Scientist: A methionine at the very tip of the target's chain marks this site, alongside a helix, some strands and several loops. The target is NrdH-redoxin, and the binder is a nanobody.

The target sequence is MSGESGTLVVYTTTHCSDCRLAKAVLAETGTPYRHVNLDESPEAAATVMALNGGYRSVPTLVFPDGRVLVEPSRRELLEALKTMQRGA

The starting binder is EVQLVESGGGLVQAGGSLGLSCSASGLTSSILIMGWYRQAPGKQREFVARIYSSGSTHYADTVKGRFTISRDNAKNTVYLQMNSLKPEDTAVYYCSSVVDLYSAYWGQGTLVTVSS

Computed backbone of the complex, before any changes:
Amino acid sequence: MSGESGTLVVYTTTHCSDCRLAKAVLAETGTPYRHVNLDESPEAAATVMALNGGYRSVPTLVFPDGRVLVEPSRRELLEALKTMQRGA
Amino acid sequence: EVQLVESGGGLVQAGGSLGLSCSASGLTSSILIMGWYRQAPGKQREFVARIYSSGSTHYADTVKGRFTISRDNAKNTVYLQMNSLKPEDTAVYYCSSVVDLYSAYWGQGTLVTVSS
């Protein structure tokens, strides 16, 4: 993970409406992130499944402080981002 | 070759305690996230606890206050202390390790049986 840079990692697939919502929130807030698309990097599915009990659920967001959000609502993601940015 | 080996499972009475451990071998780098999941017969595997390399922890609501996750980074080992065990805690417990964006591993599981 990107512990040295403090960068949020977002796992997605290409045809995923919830992933588009999450990316829109990140764009609105000006939040930099590393994007990993499972359709392009299928080996990353192992990491997503290990974070989500064996399920290949997207979007999955891994925060620099170790929090993991799986399929968050807009509200949940905004709250998590406020906490991350306050610590920056 | 990376291998995760769980130990500590067994039969315990309700209200009792049991400690699980999971050791990772064959790694060339540190582990970012280690966690515990469980699967009861006929059910889906569910999250139990997770610990990040910084020491930050997260627990499923069903185990908060009863279970404690910890890790020893020098040994690449994660522990799960389970107290106040209930019959509904009966499951195969699996450890997981997330090494990087693309690499994660699972153990083969250890059975915990909690009897009345």

How do they meet?

Colleague: Every structure and outcome here is computed, not measured. Numbering each chain sequentially, the binder's CDR3 loop lies against the target helix around Thr47 and reaches the strand residues Val9 and Arg34. CDR1 meets the target's Met1, CDR2 sits near its Gly66, and the framework touches its Ala50 and Gly53. The best design so far serves as the baseline.

Scientist: Is the binder candidate Ile33→Thr/Ser56→Gly a predicted upgrade or downgrade?

Colleague: A downgrade. In the baseline, Ile33 only grazes the target's Leu51, and Ser56 its Asp65. The candidate has no reliable pose, and such faint contacts don't explain why.

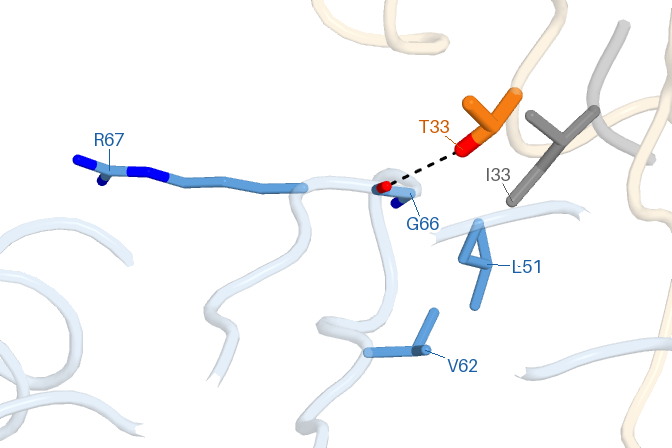
Ile33→Thr near target Leu51, Val62 and Gly66, with the old side chain gray, the new one orange and target residues blue. Each close-up shows one of several predicted models, with close polar atoms joined by dashes; the description keeps to bonds found in a majority of the models.

Scientist: Is Leu32→Val/Leu101→Thr expected to enhance or reduce affinity?

Colleague: To reduce it sharply, leaving no dependable pose. Both leucines rest against the target's Met1. Leu101 also reaches its Val9 and Arg34, and uses its own backbone to hydrogen-bond with target Tyr11 and Thr47. A shorter, polar threonine may fill that space poorly, though the valine could share the blame.

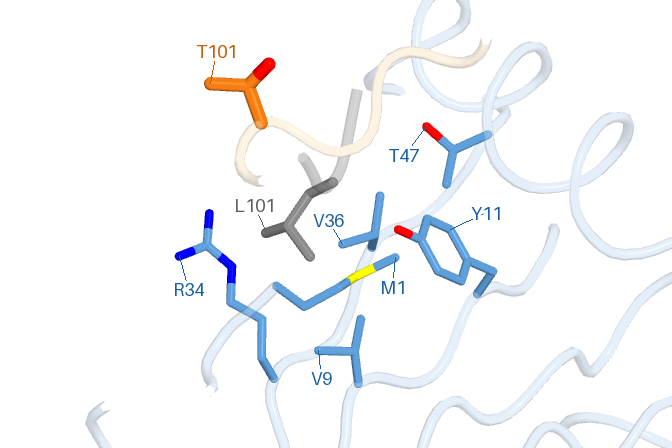
Leu101→Thr laid onto the earlier design's pose, near target Met1, Val9 and Arg34.

Scientist: How does predicted binding shift, if at all, with Leu101→Thr/Ser103→Leu?

Colleague: Steeply downward. Ser103 normally makes a backbone hydrogen bond to the target's Thr47, but this candidate's placement is too uncertain to trace it. Threonine at 101 is common to both large losses, which makes it a suspect without isolating it.

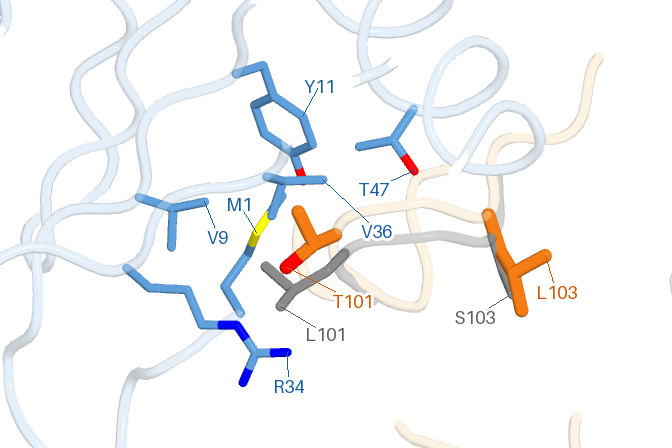
Leu101→Thr/Ser103→Leu laid onto the earlier design's pose, near target Val9, Tyr11 and Thr47.

Scientist: Is modelled binding lower or higher after Asp100→Phe/Tyr102→Gln?

Colleague: Much lower, with no convincing pose. The baseline's Asp100 bonds through its backbone to target Thr47, while Tyr102 lies across target Ser41, Glu43 and Ala44. Losing that broad ring or adding bulk at 100 could each be responsible.

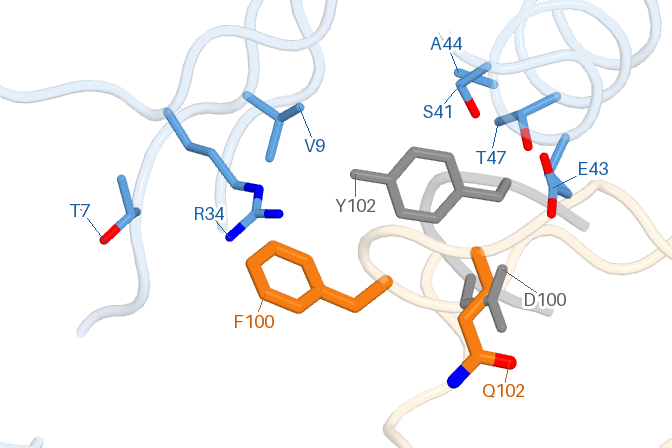
Asp100→Phe/Tyr102→Gln near target Ser41, Glu43, Ala44 and Thr47.

Scientist: Does Ala104→Val gain or lose predicted affinity?

Colleague: It loses a great deal. Ala104 sits against Ala46 and Thr47 on the target helix, and with valine no clear pose emerges. The likely reason is too little room for a branched side chain.

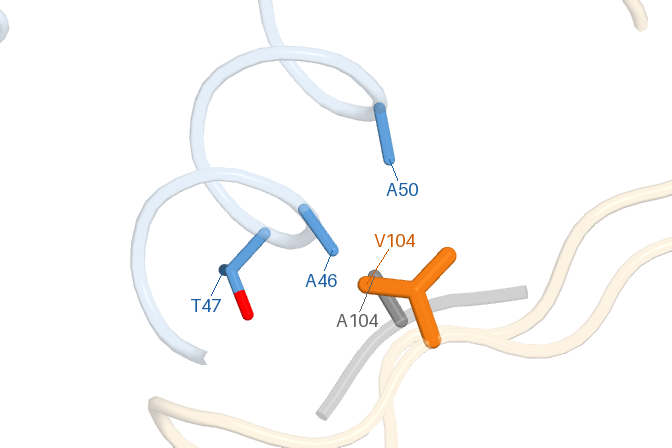
Ala104→Val beside target Ala46, Thr47 and Ala50.

Scientist: Is Tyr52→Val/Ser96→Asn an upgrade or a downgrade in the predictions?

Colleague: A large upgrade, and it becomes the baseline. Ser96 hardly reaches the target's Ala50, whereas the longer asparagine hydrogen-bonds to that residue's backbone. Position 52 trades tyrosine's contact with target Gly66 for valine's with Asp65. The binder's Arg50 gains a bond to the Gly66 backbone, and its Ser56 and His58 settle against Asp65. Removing the ring may let CDR2 sit closer, but neither substitution can take sole credit.

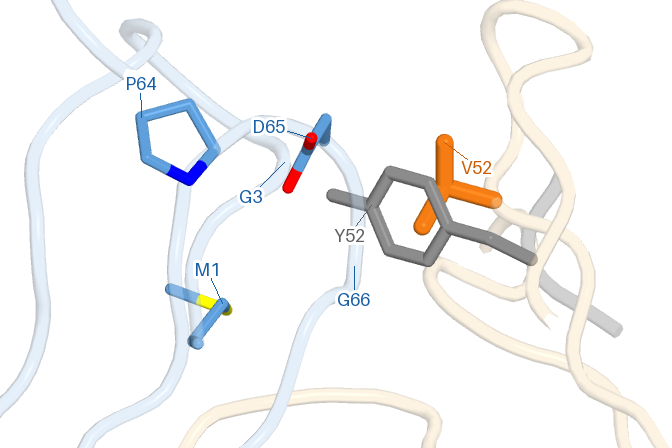
Tyr52→Val near target Pro64, Asp65 and Gly66.

Scientist: Should we expect Asp100→Asn to be affinity-enhancing or affinity-reducing?

Colleague: Neither is expected, so Asp100 stays. Both residues bond to the target's Thr47 through their backbone, which suggests the negative charge contributes little.

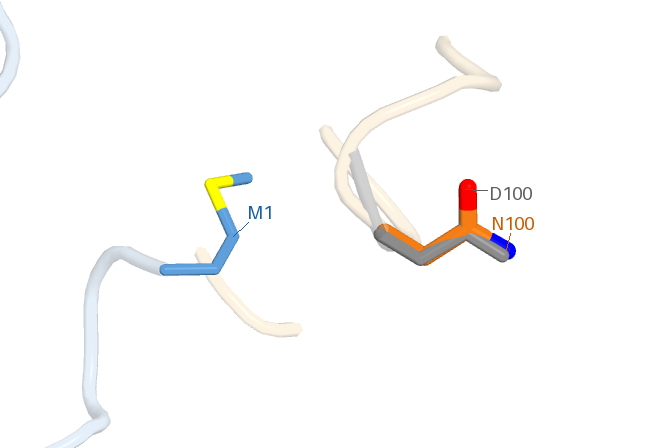
Asp100→Asn with target Met1.

Scientist: Which way does computed binding move with Leu101→Ile/Tyr102→His?

Colleague: Downward. Isoleucine keeps the backbone bonds and the contacts with target Val9 and Arg34, but loses Met1 and Val36, which leucine touches in this baseline. Histidine keeps target Glu43 and Ala44 but gives up Val36 and Ser41. Farther off, the binder's Gln44 loses its bond to target Tyr55, and Ser56 leaves Asp65. Even these similar side chains seem to cover the surface less fully.

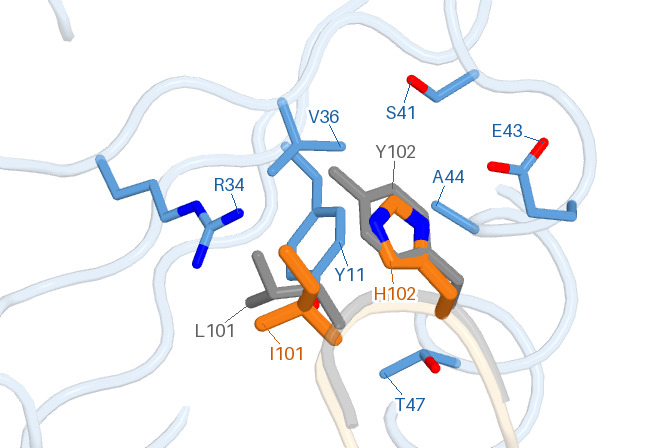
Leu101→Ile/Tyr102→His near target Arg34, Val36, Ser41 and Glu43.

Scientist: After Ile33→Tyr/Leu101→Glu, is predicted binding lower or higher?

Colleague: Far lower. Glutamate forms a salt bridge with the target's Arg34, and tyrosine meets its Val62 and Gly66, where Ile33 only brushed Leu51 and Val62. But position 101 loses Met1 and Val36. The binder's Arg50 and His58 also lose their bonds to the backbone of target Leu51 and Arg67, and Val52 leaves Asp65. The charge may sit badly among nonpolar neighbours, or the new ring may displace CDR2.

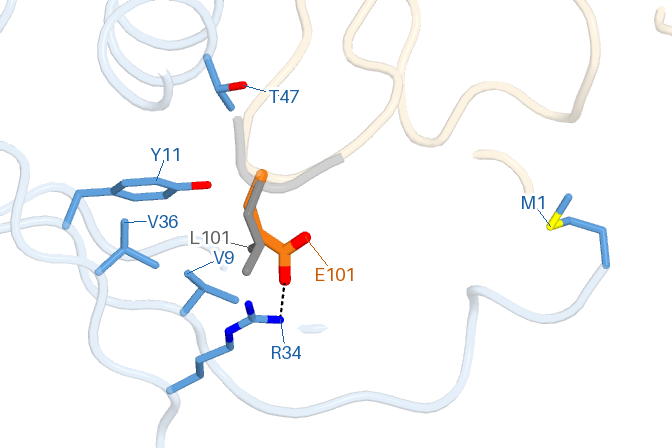
Leu101→Glu near target Met1, Val9, Arg34 and Val36.

Scientist: Does Tyr102→Leu/Ser103→Glu gain or lose modelled affinity?

Colleague: It loses heavily and has no trustworthy pose. Leucine lacks the flat ring that covers the target's Val36, Ser41, Glu43 and Ala44. Glutamate adds size and charge where Ser103 bonds to target Thr47. Either could unsettle the loop.

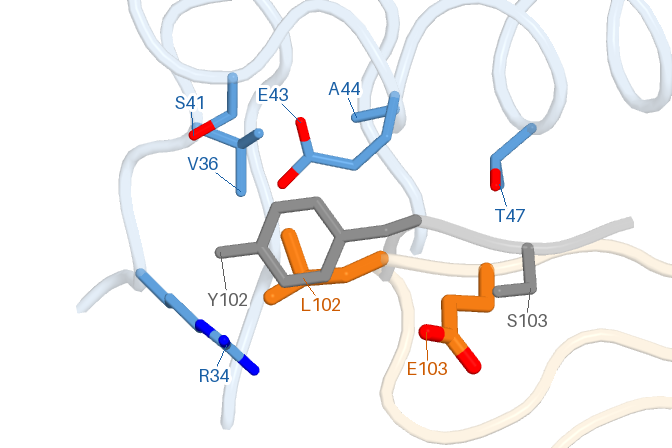
Tyr102→Leu/Ser103→Glu near target Ser41, Glu43, Ala44 and Thr47.

Scientist: Would Asn96→Lys be a predicted upgrade or downgrade?

Colleague: A severe downgrade. Asparagine bonds to the backbone of target Ala50, while the lysine candidate finds no definite placement. Lysine can donate hydrogen bonds too, but it is probably too long, or too costly to bury, in a spot that accepts serine and asparagine.

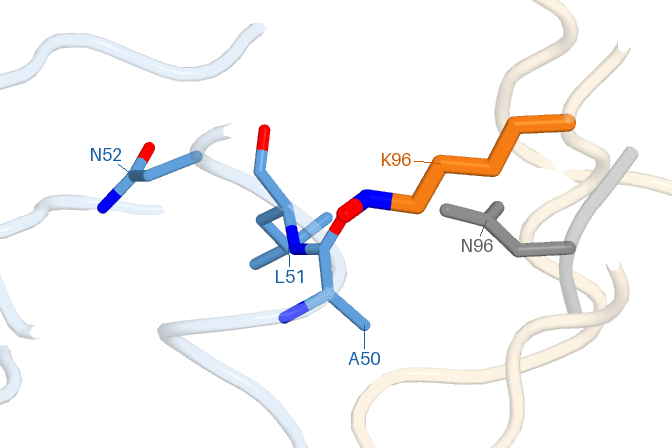
Asn96→Lys beside target Ala50, Leu51 and Asn52.

Scientist: Is Asn96→Lys/Leu101→Tyr expected to raise or reduce affinity?

Colleague: To reduce it greatly, again without a reliable pose. Tyrosine puts a ring where leucine fits among the target's Met1, Val9, Arg34 and Val36. Lysine already causes a large predicted loss alone, so we learn only that tyrosine doesn't rescue it.

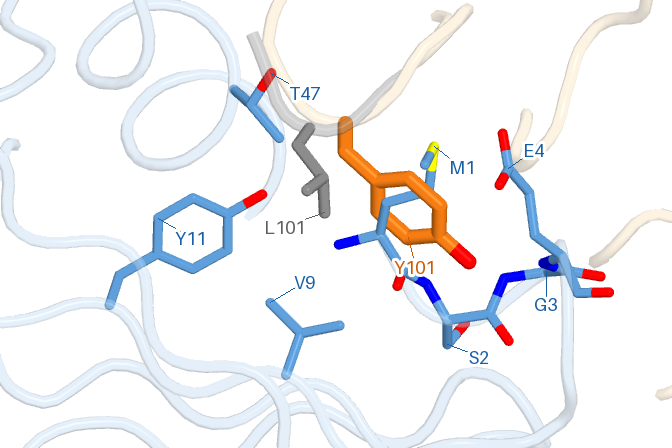
Leu101→Tyr laid onto the earlier design's pose, near target Met1, Val9 and Tyr11.

Scientist: Does Tyr102→Gly shift predicted binding?

Colleague: It shifts far downward, and the pose becomes uncertain. Glycine removes the whole side chain lying on target Val36, Ser41, Glu43 and Ala44, and may loosen the loop too. This lone substitution shows that position 102 matters in its own right.

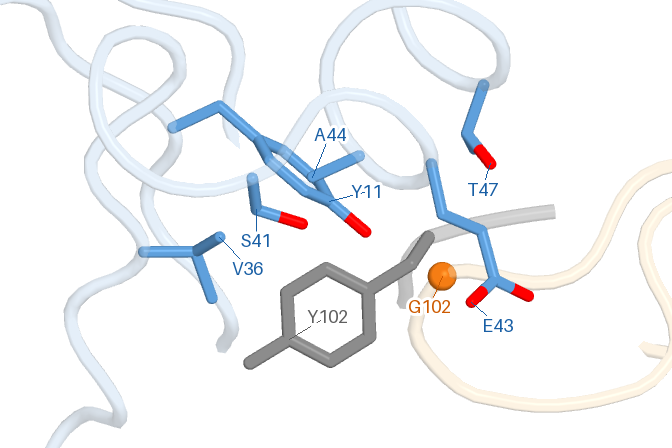
Tyr102→Gly near target Val36, Ser41, Glu43 and Ala44.

Scientist: Is computed binding lower or higher with Leu32→Asp?

Colleague: Higher, so this is the new baseline. Leucine simply leans on the target's Met1. Aspartate hydrogen-bonds to the backbone of Met1, Ser2 and Gly3 and to the Ser2 side chain, and the binder's Val52 now touches Ser2 as well. A carboxylate plausibly suits the exposed backbone NH groups there, although chain ends are often mobile.

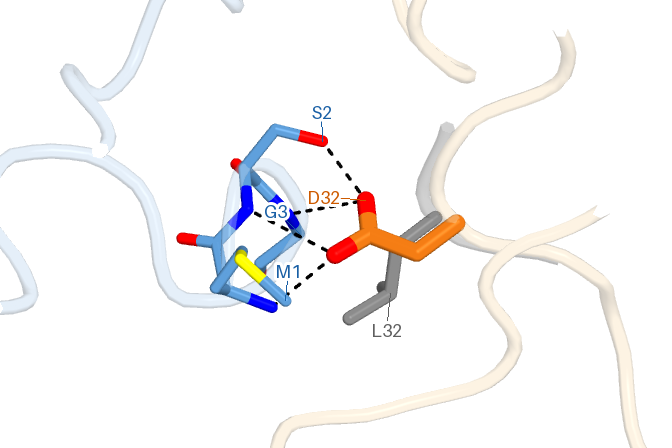
Leu32→Asp beside target Met1, Ser2 and Gly3.

Scientist: Is Leu101→Tyr/Tyr102→Arg predicted to gain or lose affinity?

Colleague: To lose a lot. Tyrosine at 101 keeps target Val9 and Tyr11 but loses Met1, Arg34 and Thr47. Arginine touches target Val36 and makes backbone bonds to Ala44 and Thr47, but gives up the ring's packing and brings its positive charge near Arg34. The loop appears to rearrange, with the binder's Asp100 forming a salt bridge to Arg34 and Ala104 engaging Thr47. Those gains evidently don't compensate, and Asp32 also loses its bonds to target Met1 and Ser2.

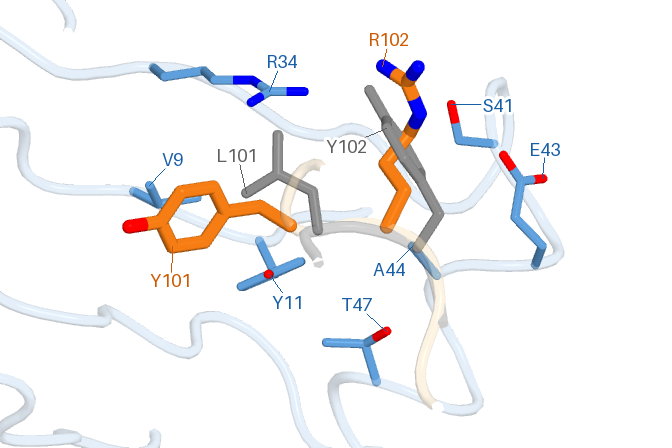
Leu101→Tyr/Tyr102→Arg near target Val9, Tyr11, Arg34 and Ala44.

Scientist: For modelled binding, is Tyr102→Ile an upgrade or a downgrade?

Colleague: A large downgrade, with no settled pose. Isoleucine is hydrophobic, yet it apparently cannot replace tyrosine over the target's Ser41, Glu43 and Ala44. This partly polar patch seems to favor a long, flat ring.

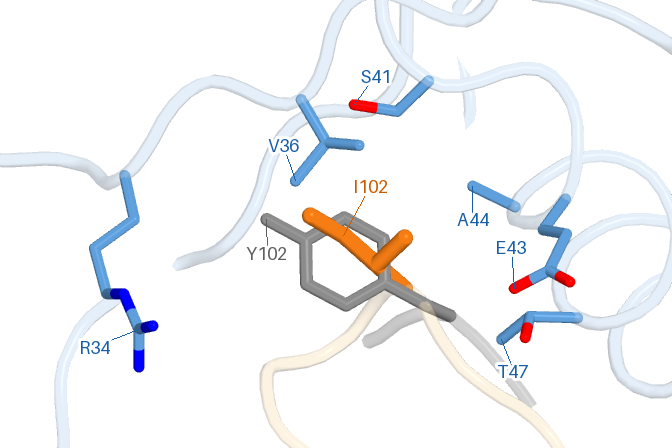
Tyr102→Ile near target Ser41, Glu43 and Ala44.

Scientist: Is Ser53→Ala expected to enhance or reduce affinity?

Colleague: Neither is expected, and the baseline stands. The binder's Ser53 just skims target Ser2, and alanine makes no lasting contact, so the hydroxyl seems dispensable.

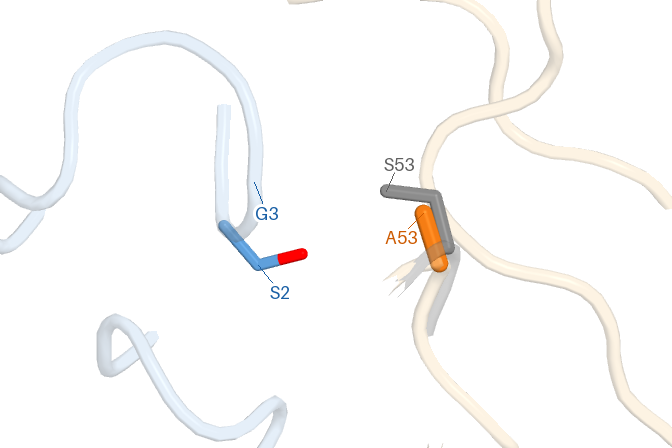
Ser53→Ala near target Ser2 and Gly3.

Scientist: Which design comes out best overall?

Colleague: The one carrying Leu32→Asp/Tyr52→Val/Ser96→Asn. It is predicted to bind far better than the start, with a confidently modelled interface.

Its sequence is EVQLVESGGGLVQAGGSLGLSCSASGLTSSIDIMGWYRQAPGKQREFVARIVSSGSTHYADTVKGRFTISRDNAKNTVYLQMNSLKPEDTAVYYCNSVVDLYSAYWGQGTLVTVSS

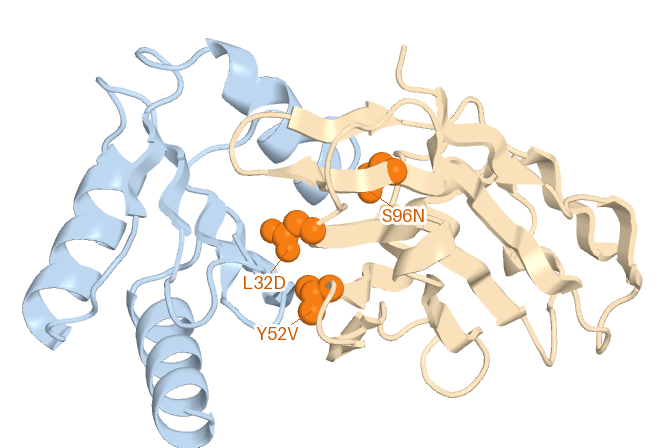
The final complex, with the target pale blue, the binder pale orange and the side chains that differ from the start as orange spheres.

Scientist: So what does this target want from a binder?

Colleague: The predictions favor a closely fitted CDR3, with backbone bonds from positions 100, 101 and 103 to target Thr47. Tyr102 should cover the target's Ser41, Glu43 and Ala44. Leu101 is favored against target Met1, Val9 and Arg34, though it is never changed alone. Position 104 prefers alanine to valine, while 100 accepts aspartate or asparagine and 53 accepts serine or alanine.

They also favor polar groups that reach exposed target backbone: the binder's Asp32 at the start of the target chain, its Asn96 and Tyr37 at Ala50, and its Arg50 and His58 around Gly66. Val52 is favored together with Asn96. They argue against lysine at 96, against replacing the tyrosine at 102, and against giving up close packing for a salt bridge to the target's Arg34.